# Substitutions in a nanobody designed against excinuclease ABC subunit C

Target, excinuclease ABC subunit C from Ignavibacteriota (possibly a single domain): METFFTYIIFSPSKNRFYVGSTNDIQRRLNEHNSGQTKSTRPGKPWNLVFLKEFSSKSEAMKLEIKIKKRGIKRFLNDIQPG

Starting nanobody, numbered sequentially along the chain: QVQLVESGGGLVQAGGSLRLSCAVSGRISSDKYVGWFRQAPGKEREFVATIRLSGGLTLYADSVKGRFTISRDTAKNMVFLQMNSLKIEDTALYYCAVNGLSGGILTLFAENFKYWGQGTQVTVSS

Folding the sequences together gives this model.
């Protein structure tokens, strides 16, 4: 069975968040931090701040879309424990 | 009740190695992560490494990638942090902790970790 992830990364230097989905979180983080992704290259290094595992690609993409629509910062505040 | 006990800290010269252990007692669901955090005097607790109990996914802070390795022994309910090529800036009190979020959710903020050990001191000298 293949595993899929929704993730959020943060750039301290740019003070920006980025959300995405992947089937290999370790490889994807390495790609961001080696500058292989144009949109995130200026903000490296990126720190992982959120990860959620799914058994289907569609569910990982649905959460990514939800986070984008909510706003990443607001979403992260929503999931903070009380 | 979940309890965490760290061991393996000590004094080591820069460039040296240490292996930290975290003994976990009690029931923890397999969708949880065990992580290592560290705190130097006057600084906030910072994330070091984490491992998922099911499947063994590992993640590291950039400052330790390539030098530290997190692993676990599922039969003994132990989590380890192998620290190689130690630097003076690695000096800190090291904690193991279990995330408090459900459903396989991980955040790397210390406030989202629920159960904490008492810590083990690592001191790196020149």
């Amino acid at each position: 069975m293949e595993t899929f992830f929704t993730y959020i990364i943060f750039s301290p230097s740019k003070n920006r968040f980025y959300v995405g989905s992947t089937n290999d979180i370790q490889r994807r983080l390495n790609e961001h931090n080696s500058g292989q992704t144009k949109s995130t290259r200026p903000g490296k290094p990126w720190n992982l701040v959120f990860l959620k595992e799914f058994s289907s690609k569609s569910e990982a993409m649905k959460l990514e879309i939800k986070i984008k629509k909510r706003g990443i910062k607001r979403f992260l505040n929503d999931i903070q424990p009380g | 009740q979940v309890q965490l006990v760290e061991s393996g800290g000590g004094l080591v010269q820069a460039g040296g190695s240490l292996r930290l252990s975290c003994a976990v007692s009690g029931r923890i669901s397999s969708d949880k992560y065990v992580g290592w955090f560290r705190q130097a005097p006057g600084k906030e607790r910072e994330f070091v490494a984490t491992i998922r109990l099911s499947g063994g996914l590992t993640l590291y802070a950039d400052s330790v990638k390539g030098r530290f390795t997190i692993s676990r022994d599922t039969a003994k309910n132990m989590v380890f942090l192998q620290m190689n090529s130690l630097k003076i800036e690695d000096t800190a009190l090291y904690y193991c902790a279990v995330n408090g979020l459900s459903g396989g959710i991980l955040t790397l903020f210390a406030e989202n970790f629920k159960y904490w050990g008492q810590g083990t001191q690592v001191t790196v000298s020149s």

All structures and binding outcomes here are computed predictions, and none has been checked by experiment.

1. The first mutant is L57D+F109I. The binder's Leu57, in CDR2, rests against target Phe5 and Ile25, and its Phe109, in CDR3, against target Val49. When the pair is introduced into the starting design, predicted binding declines sharply. No reliable bound arrangement emerges. Placing a charge against a nonpolar patch is probably costly, as may be shrinking Phe109, but the effects cannot be separated.

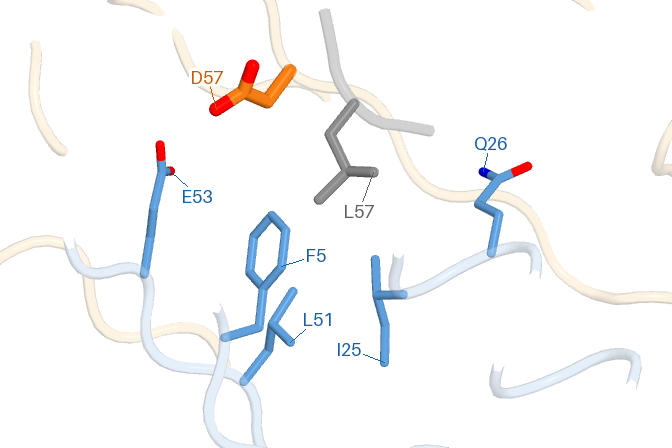
L57D near target Phe5, Ile25 and Gln26, with the old side chain gray, the new one orange and target residues blue. Here and below, any dashes link polar atoms that lie close in one sampled model; some don't hold up in repeat predictions, and the text doesn't count them.

2. Next comes L59K+G104T. Binder Leu59 (CDR2) lies against target Leu48, while Gly104 (CDR3) only grazes target Leu51, Lys52 and Glu53. Put simply, the pair is predicted to make this binder stick much less tightly. Again the model cannot place it with confidence. Lysine may suit the nonpolar site poorly, or threonine may restrict a loop that needs glycine's flexibility.

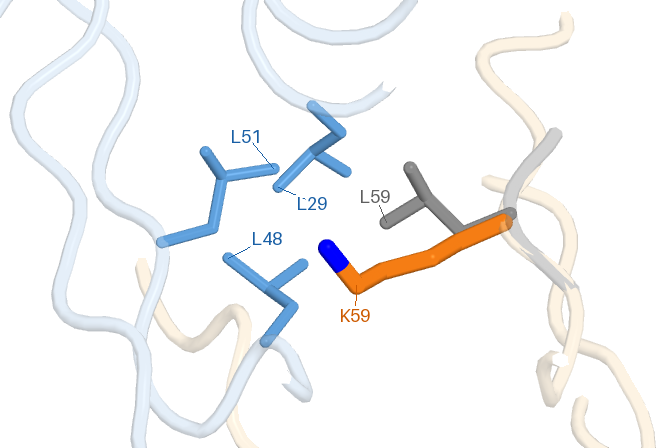
L59K, overlaid on the earlier design's pose, near target Leu29, Leu48 and Leu51.

3. In R52K+L101F, binder Arg52 (CDR2) starts with a salt bridge to target Glu53, and Leu101 (CDR3) touches target Pro81. Our model estimates that the pair greatly boosts binding, and both substitutions are carried forward. Lys52 keeps the bridge, while Phe101 spreads across target Ile79, Gln80 and Pro81. Binder Gly100 gains a backbone hydrogen bond with target Gly82, though Thr58 loses a hydrogen bond to target Gln26 and Asn112 loosens from Pro81. The ring's wider coverage is a plausible cause, but lysine may contribute.

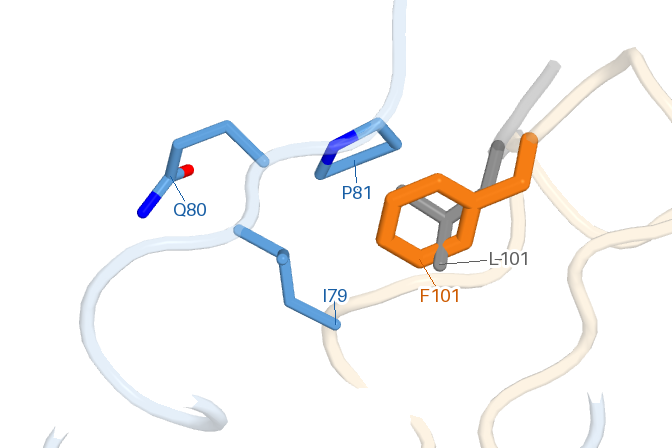
L101F beside target Ile79, Gln80 and Pro81.

4. L106Q+F109R alters CDR3, where Leu106 shares a backbone hydrogen bond with target Leu51 and Phe109 contacts target Val49. When these enter the best design so far, predicted binding falls steeply. Gln106 keeps the backbone bond, but Arg109 finds no lasting partner, and binder Leu108 loses its backbone bond with Val49. Polar side chains probably give this nonpolar strand a poorer cover.

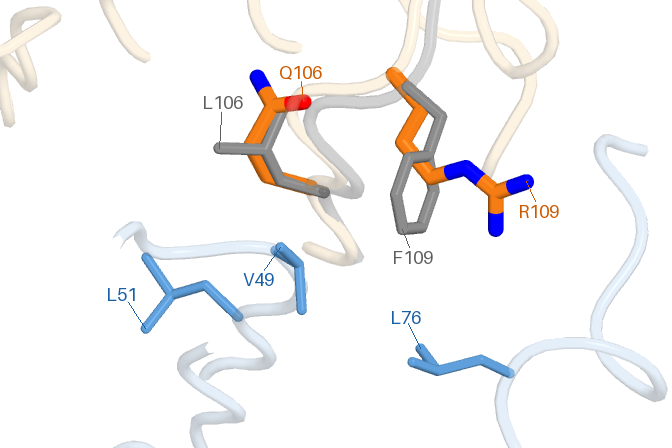
L106Q+F109R near target Val49, Leu51 and Leu76.

5. L59G removes the binder side chain that lies against target Leu48. Put simply, it is expected to make the binder hold on far less tightly. Gly59 has no stable contact with the target. This lone substitution shows that Leu59 matters in the model, probably by burying nonpolar surface, although glycine may also loosen the backbone.

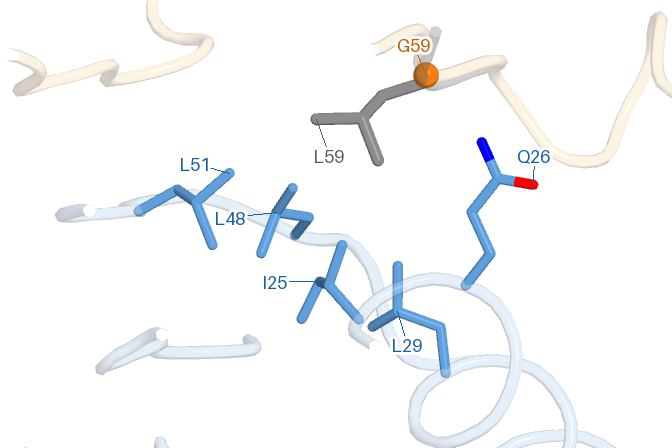
L59G near target Ile25, Leu48 and Leu51.

6. In F101V+L108M, binder Phe101 begins on target Ile79, Gln80 and Pro81, while Leu108 touches target Leu48 and bonds with Val49, backbone to backbone. Our model estimates that the pair greatly diminishes binding. Met108 keeps those interactions and also leans on Val49, but Val101 loses its hold, and the bond from binder Gly100 to target Gly82 disappears. Valine seems too short, though methionine may share the blame.

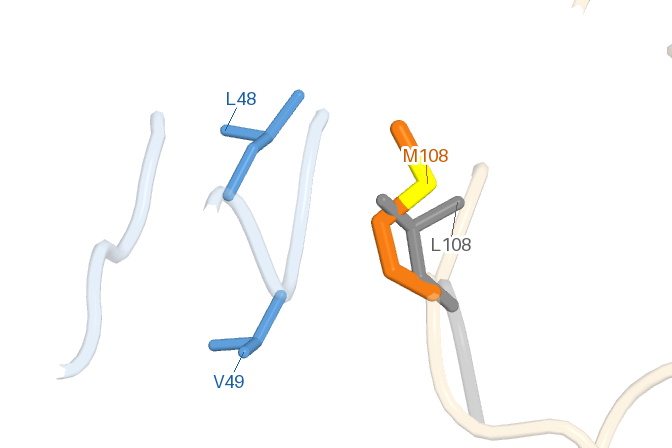
L108M beside target Leu48 and Val49.

7. L57I swaps the binder leucine on target Phe5 and Ile25 for its isomer. When it is introduced into the best design so far, modelled binding declines. Ile57 still meets Phe5 but no longer Ile25. Isoleucine branches closer to the backbone, so shape appears to matter here as well as nonpolar character.

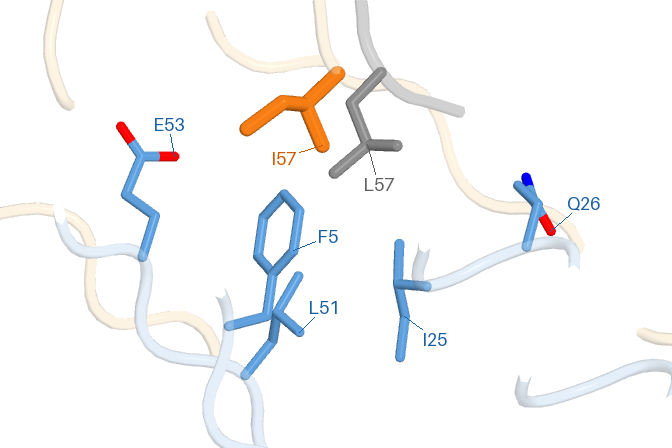
L57I near target Phe5 and Ile25.

8. G100Y+F101M replaces binder Gly100, whose backbone bonds with target Gly82, and Phe101, which covers target Ile79, Gln80 and Pro81. Put simply, the binder is predicted to stick about as before, and the pair is not kept. Tyr100 makes no lasting contact, while Met101 reaches Ile79 and Pro81. Binder Ile105 leaves target Lys52, but Leu59 gains target Ile25 and Asn112 hydrogen-bonds to Gln80. Gains and losses may roughly cancel.

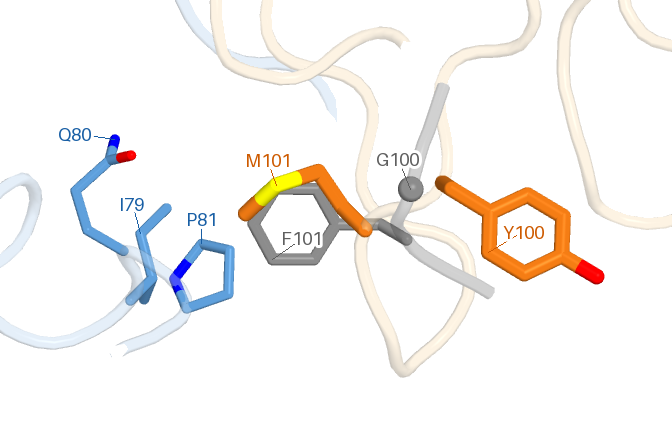
G100Y+F101M near target Ile79, Gln80 and Pro81.

9. E111R+N112D changes the far end of CDR3, where Glu111 has no regular target partner and Asn112 only brushes target Pro81. Our model estimates that the pair boosts binding, so both join the best design so far. Arg111 skims target Leu76, and Asp112 settles against Pro81. Binder Thr58 regains its hydrogen bond to target Gln26, Leu59 meets target Ile25, and Lys52 rests against target Glu53, while Gly100 loses its bond with Gly82. Neither new charge forms a salt bridge with the target, so the benefit may come from a subtle reseating of the binder.

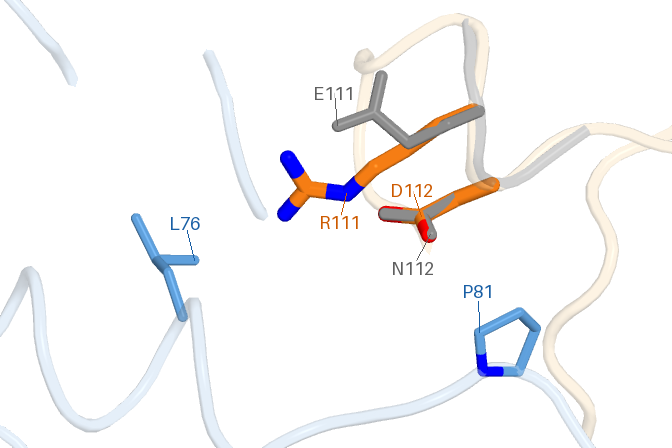
E111R+N112D near target Leu76 and Pro81.

10. T107M lengthens a CDR3 residue that lightly touches target Val49, Phe50 and Ile79. When it is introduced into the best design so far, predicted binding drops sharply. Met107 presses against Ile79, but binder Phe109 loses contact with target Leu76. The longer chain may crowd the loop, so a position with little contact is not necessarily free to change.

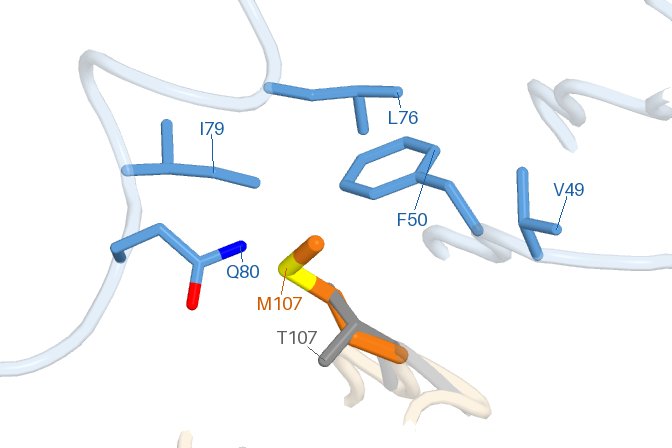
T107M among target Val49, Phe50, Leu76 and Ile79.

11. F101L+L106I changes the binder ring on target Ile79, Gln80 and Pro81 and the leucine whose backbone bonds with target Leu51. Put simply, the pair is expected to make the binder stick less tightly. Both positions keep their partners, and Ile106 also leans on Leu51. Although some contacts are gained elsewhere, binder Leu57 leaves target Phe5 and Ile25. That distant loss may explain the result, which the local contacts do not.

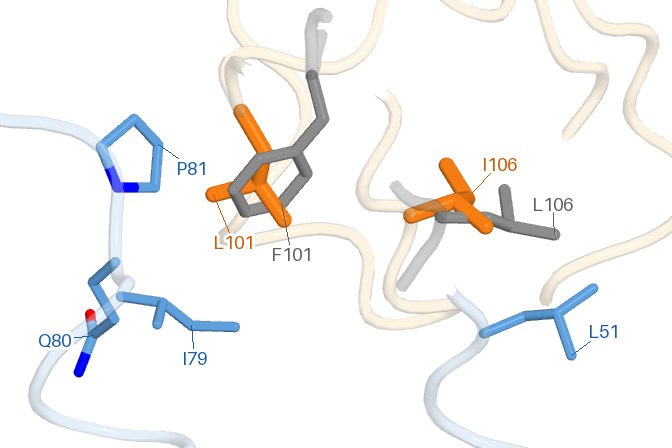
F101L+L106I near target Leu51, Ile79, Gln80 and Pro81.

12. L108T replaces the binder leucine that touches target Leu48 and shares a backbone hydrogen bond with target Val49. Our model estimates that it boosts binding, and it is carried forward. Thr108 keeps that bond, nestles against both residues and adds a hydrogen bond to the backbone of Leu48. Threonine probably suits this strand edge because it offers a hydroxyl for the backbone and a methyl group for packing.

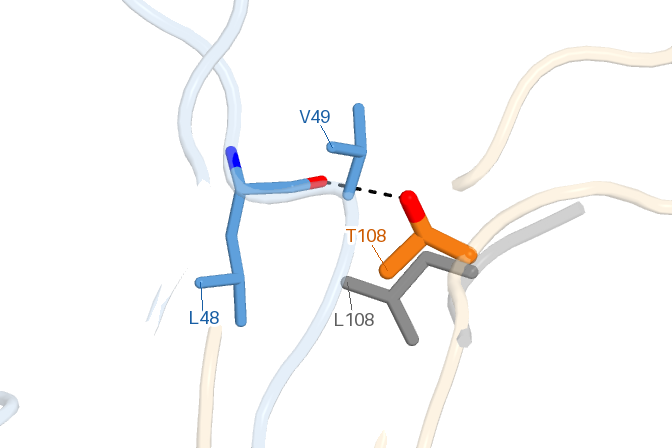
L108T beside target Leu48 and Val49.

13. D112Y puts a ring where binder Asp112 meets target Pro81. When it is introduced into the best design so far, computed binding declines. Tyr112 still touches Pro81 and gains nothing new. The contacts do not explain the decline, though aspartate's small size or charge may help shape the loop.

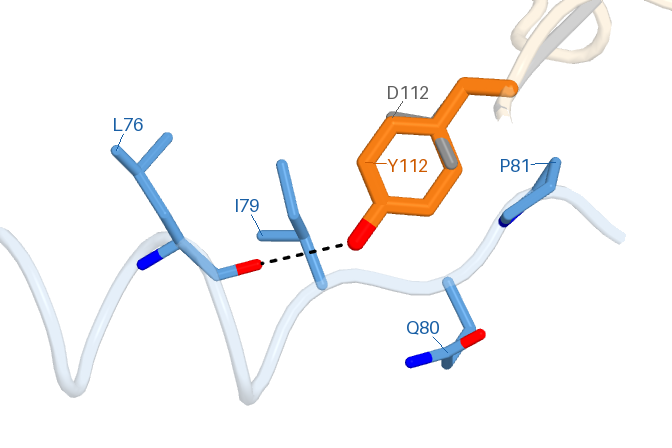
D112Y near target Ile79, Gln80 and Pro81.

14. In T58Y+D112L, binder Thr58 (CDR2) initially hydrogen-bonds to target Gln26 through both backbone and side chain, and Asp112 touches target Pro81. Put simply, the pair is predicted to loosen the binder's grip greatly. Tyr58 makes no lasting contact, and Leu112 shifts to target Ile79. Despite new contacts elsewhere, binder Leu57 and Leu59 leave target Ile25, and framework Asp62 leaves target Pro45. Tyrosine may displace CDR2, but its effect is not isolated.

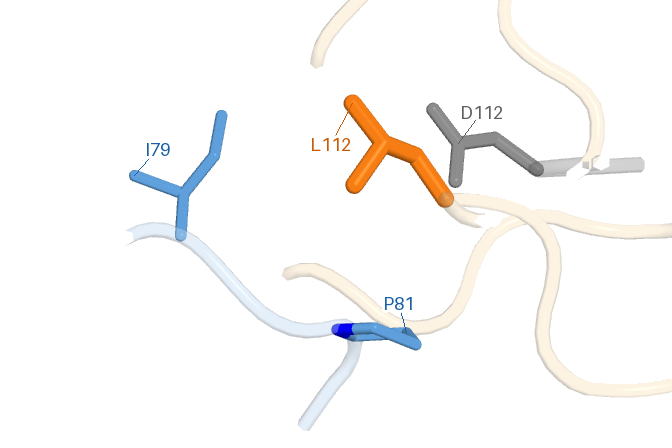
D112L near target Ile79 and Pro81.

15. Y33H+D112F replaces binder Tyr33 (CDR1), which grazes target Leu51, and Asp112, on target Pro81. Our model estimates that the pair strongly diminishes binding. His33 has no stable partner, while Phe112 touches target Ile79 and Pro81. Binder Leu57 and Leu59 again leave target Ile25, and Thr58 loses a hydrogen bond to target Gln26. Either substitution could be shifting the binder at the expense of CDR2.

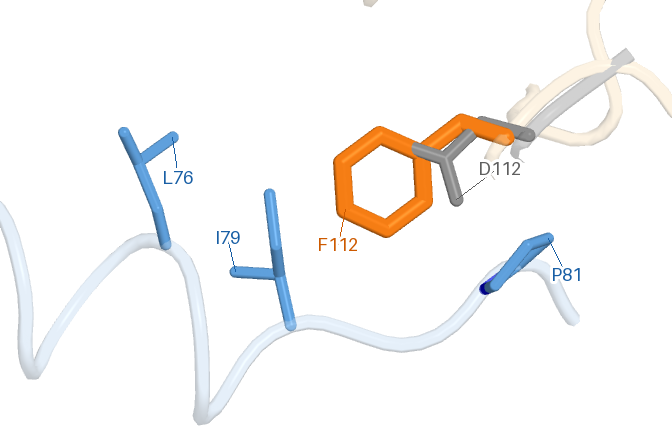
D112F near target Leu76, Ile79 and Pro81.

16. K52R+F101L restores the starting residues where binder Lys52 pairs with target Glu53 and Phe101 covers target Ile79, Gln80 and Pro81. When both are introduced into the best design so far, predicted binding declines. Arg52 keeps the salt bridge and binder Arg111 picks up Gln80, but Leu101 reaches only Pro81. This fits the idea that the ring's coverage helps, although the two positions again change together.

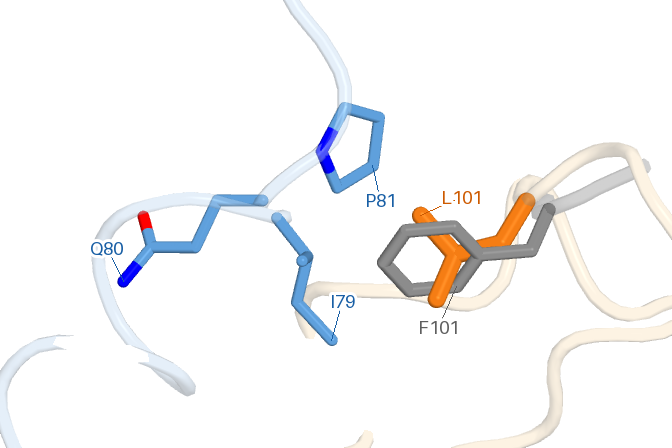
F101L beside target Ile79, Gln80 and Pro81.

17. L106E+T108M replaces binder Leu106, which lies on target Leu51, and Thr108, which touches target Leu48 and Val49 and hydrogen-bonds to both. Put simply, the pair is expected to make the binder stick far less tightly. The backbone-to-backbone bonds survive, but Glu106 no longer packs against Leu51, and Met108 lacks the hydroxyl that bonded to Leu48. Backbone pairing alone appears insufficient.

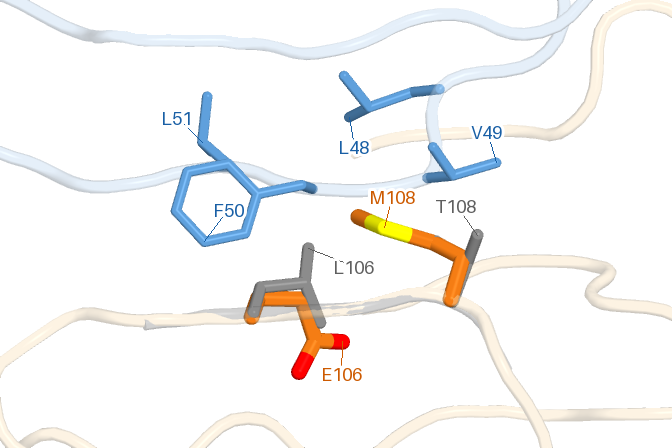
L106E+T108M along target Leu48, Val49, Phe50 and Leu51.

The best design overall is mutant 12, carrying R52K+L101F+L108T+E111R+N112D. It is predicted to bind far better than the starting nanobody, with a confidently modelled interface.

Final sequence: QVQLVESGGGLVQAGGSLRLSCAVSGRISSDKYVGWFRQAPGKEREFVATIKLSGGLTLYADSVKGRFTISRDTAKNMVFLQMNSLKIEDTALYYCAVNGFSGGILTTFARDFKYWGQGTQVTVSS

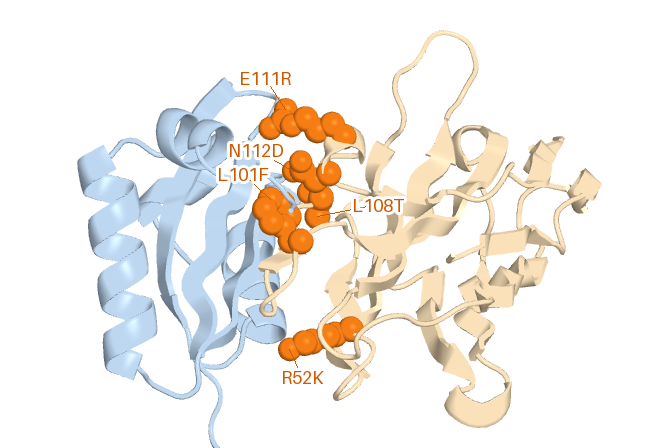
The whole final complex, with the target pale blue, the binder pale orange and side chains that differ from the start as orange spheres.

The predictions favor a CDR3 that runs along the target strand from Leu48 to Lys52, combining backbone hydrogen bonds with close packing. In the binder, Gly103 bonds to target Lys52, Ile105 lies on Phe50 and Lys52, Leu106 on Leu51, and Phe109 on Val49 and Leu76. Threonine at 108 adds a bond to the target backbone. A large nonpolar side chain at 101, phenylalanine or possibly methionine, covers the target's tail around Ile79 and Pro81, and a compact aspartate at 112 sits against Pro81.

In and around CDR2, they favor leucines at 57 and 59 for target Phe5, Ile25 and Leu48, threonine at 58 for Gln26, and a positive charge at 52 for Glu53. Framework Asp62 adds contacts with target Asn33 and Pro45.

The predictions disfavor isoleucine at binder position 57, glycine at 59, methionine at 107 and tyrosine at 112. Less certainly, since these come from paired substitutions, they disfavor charges at 57, 59, 106 and 109, a ring at 58 and a short side chain at 101. A new contact is best judged by whether the rest of the interface stays in place.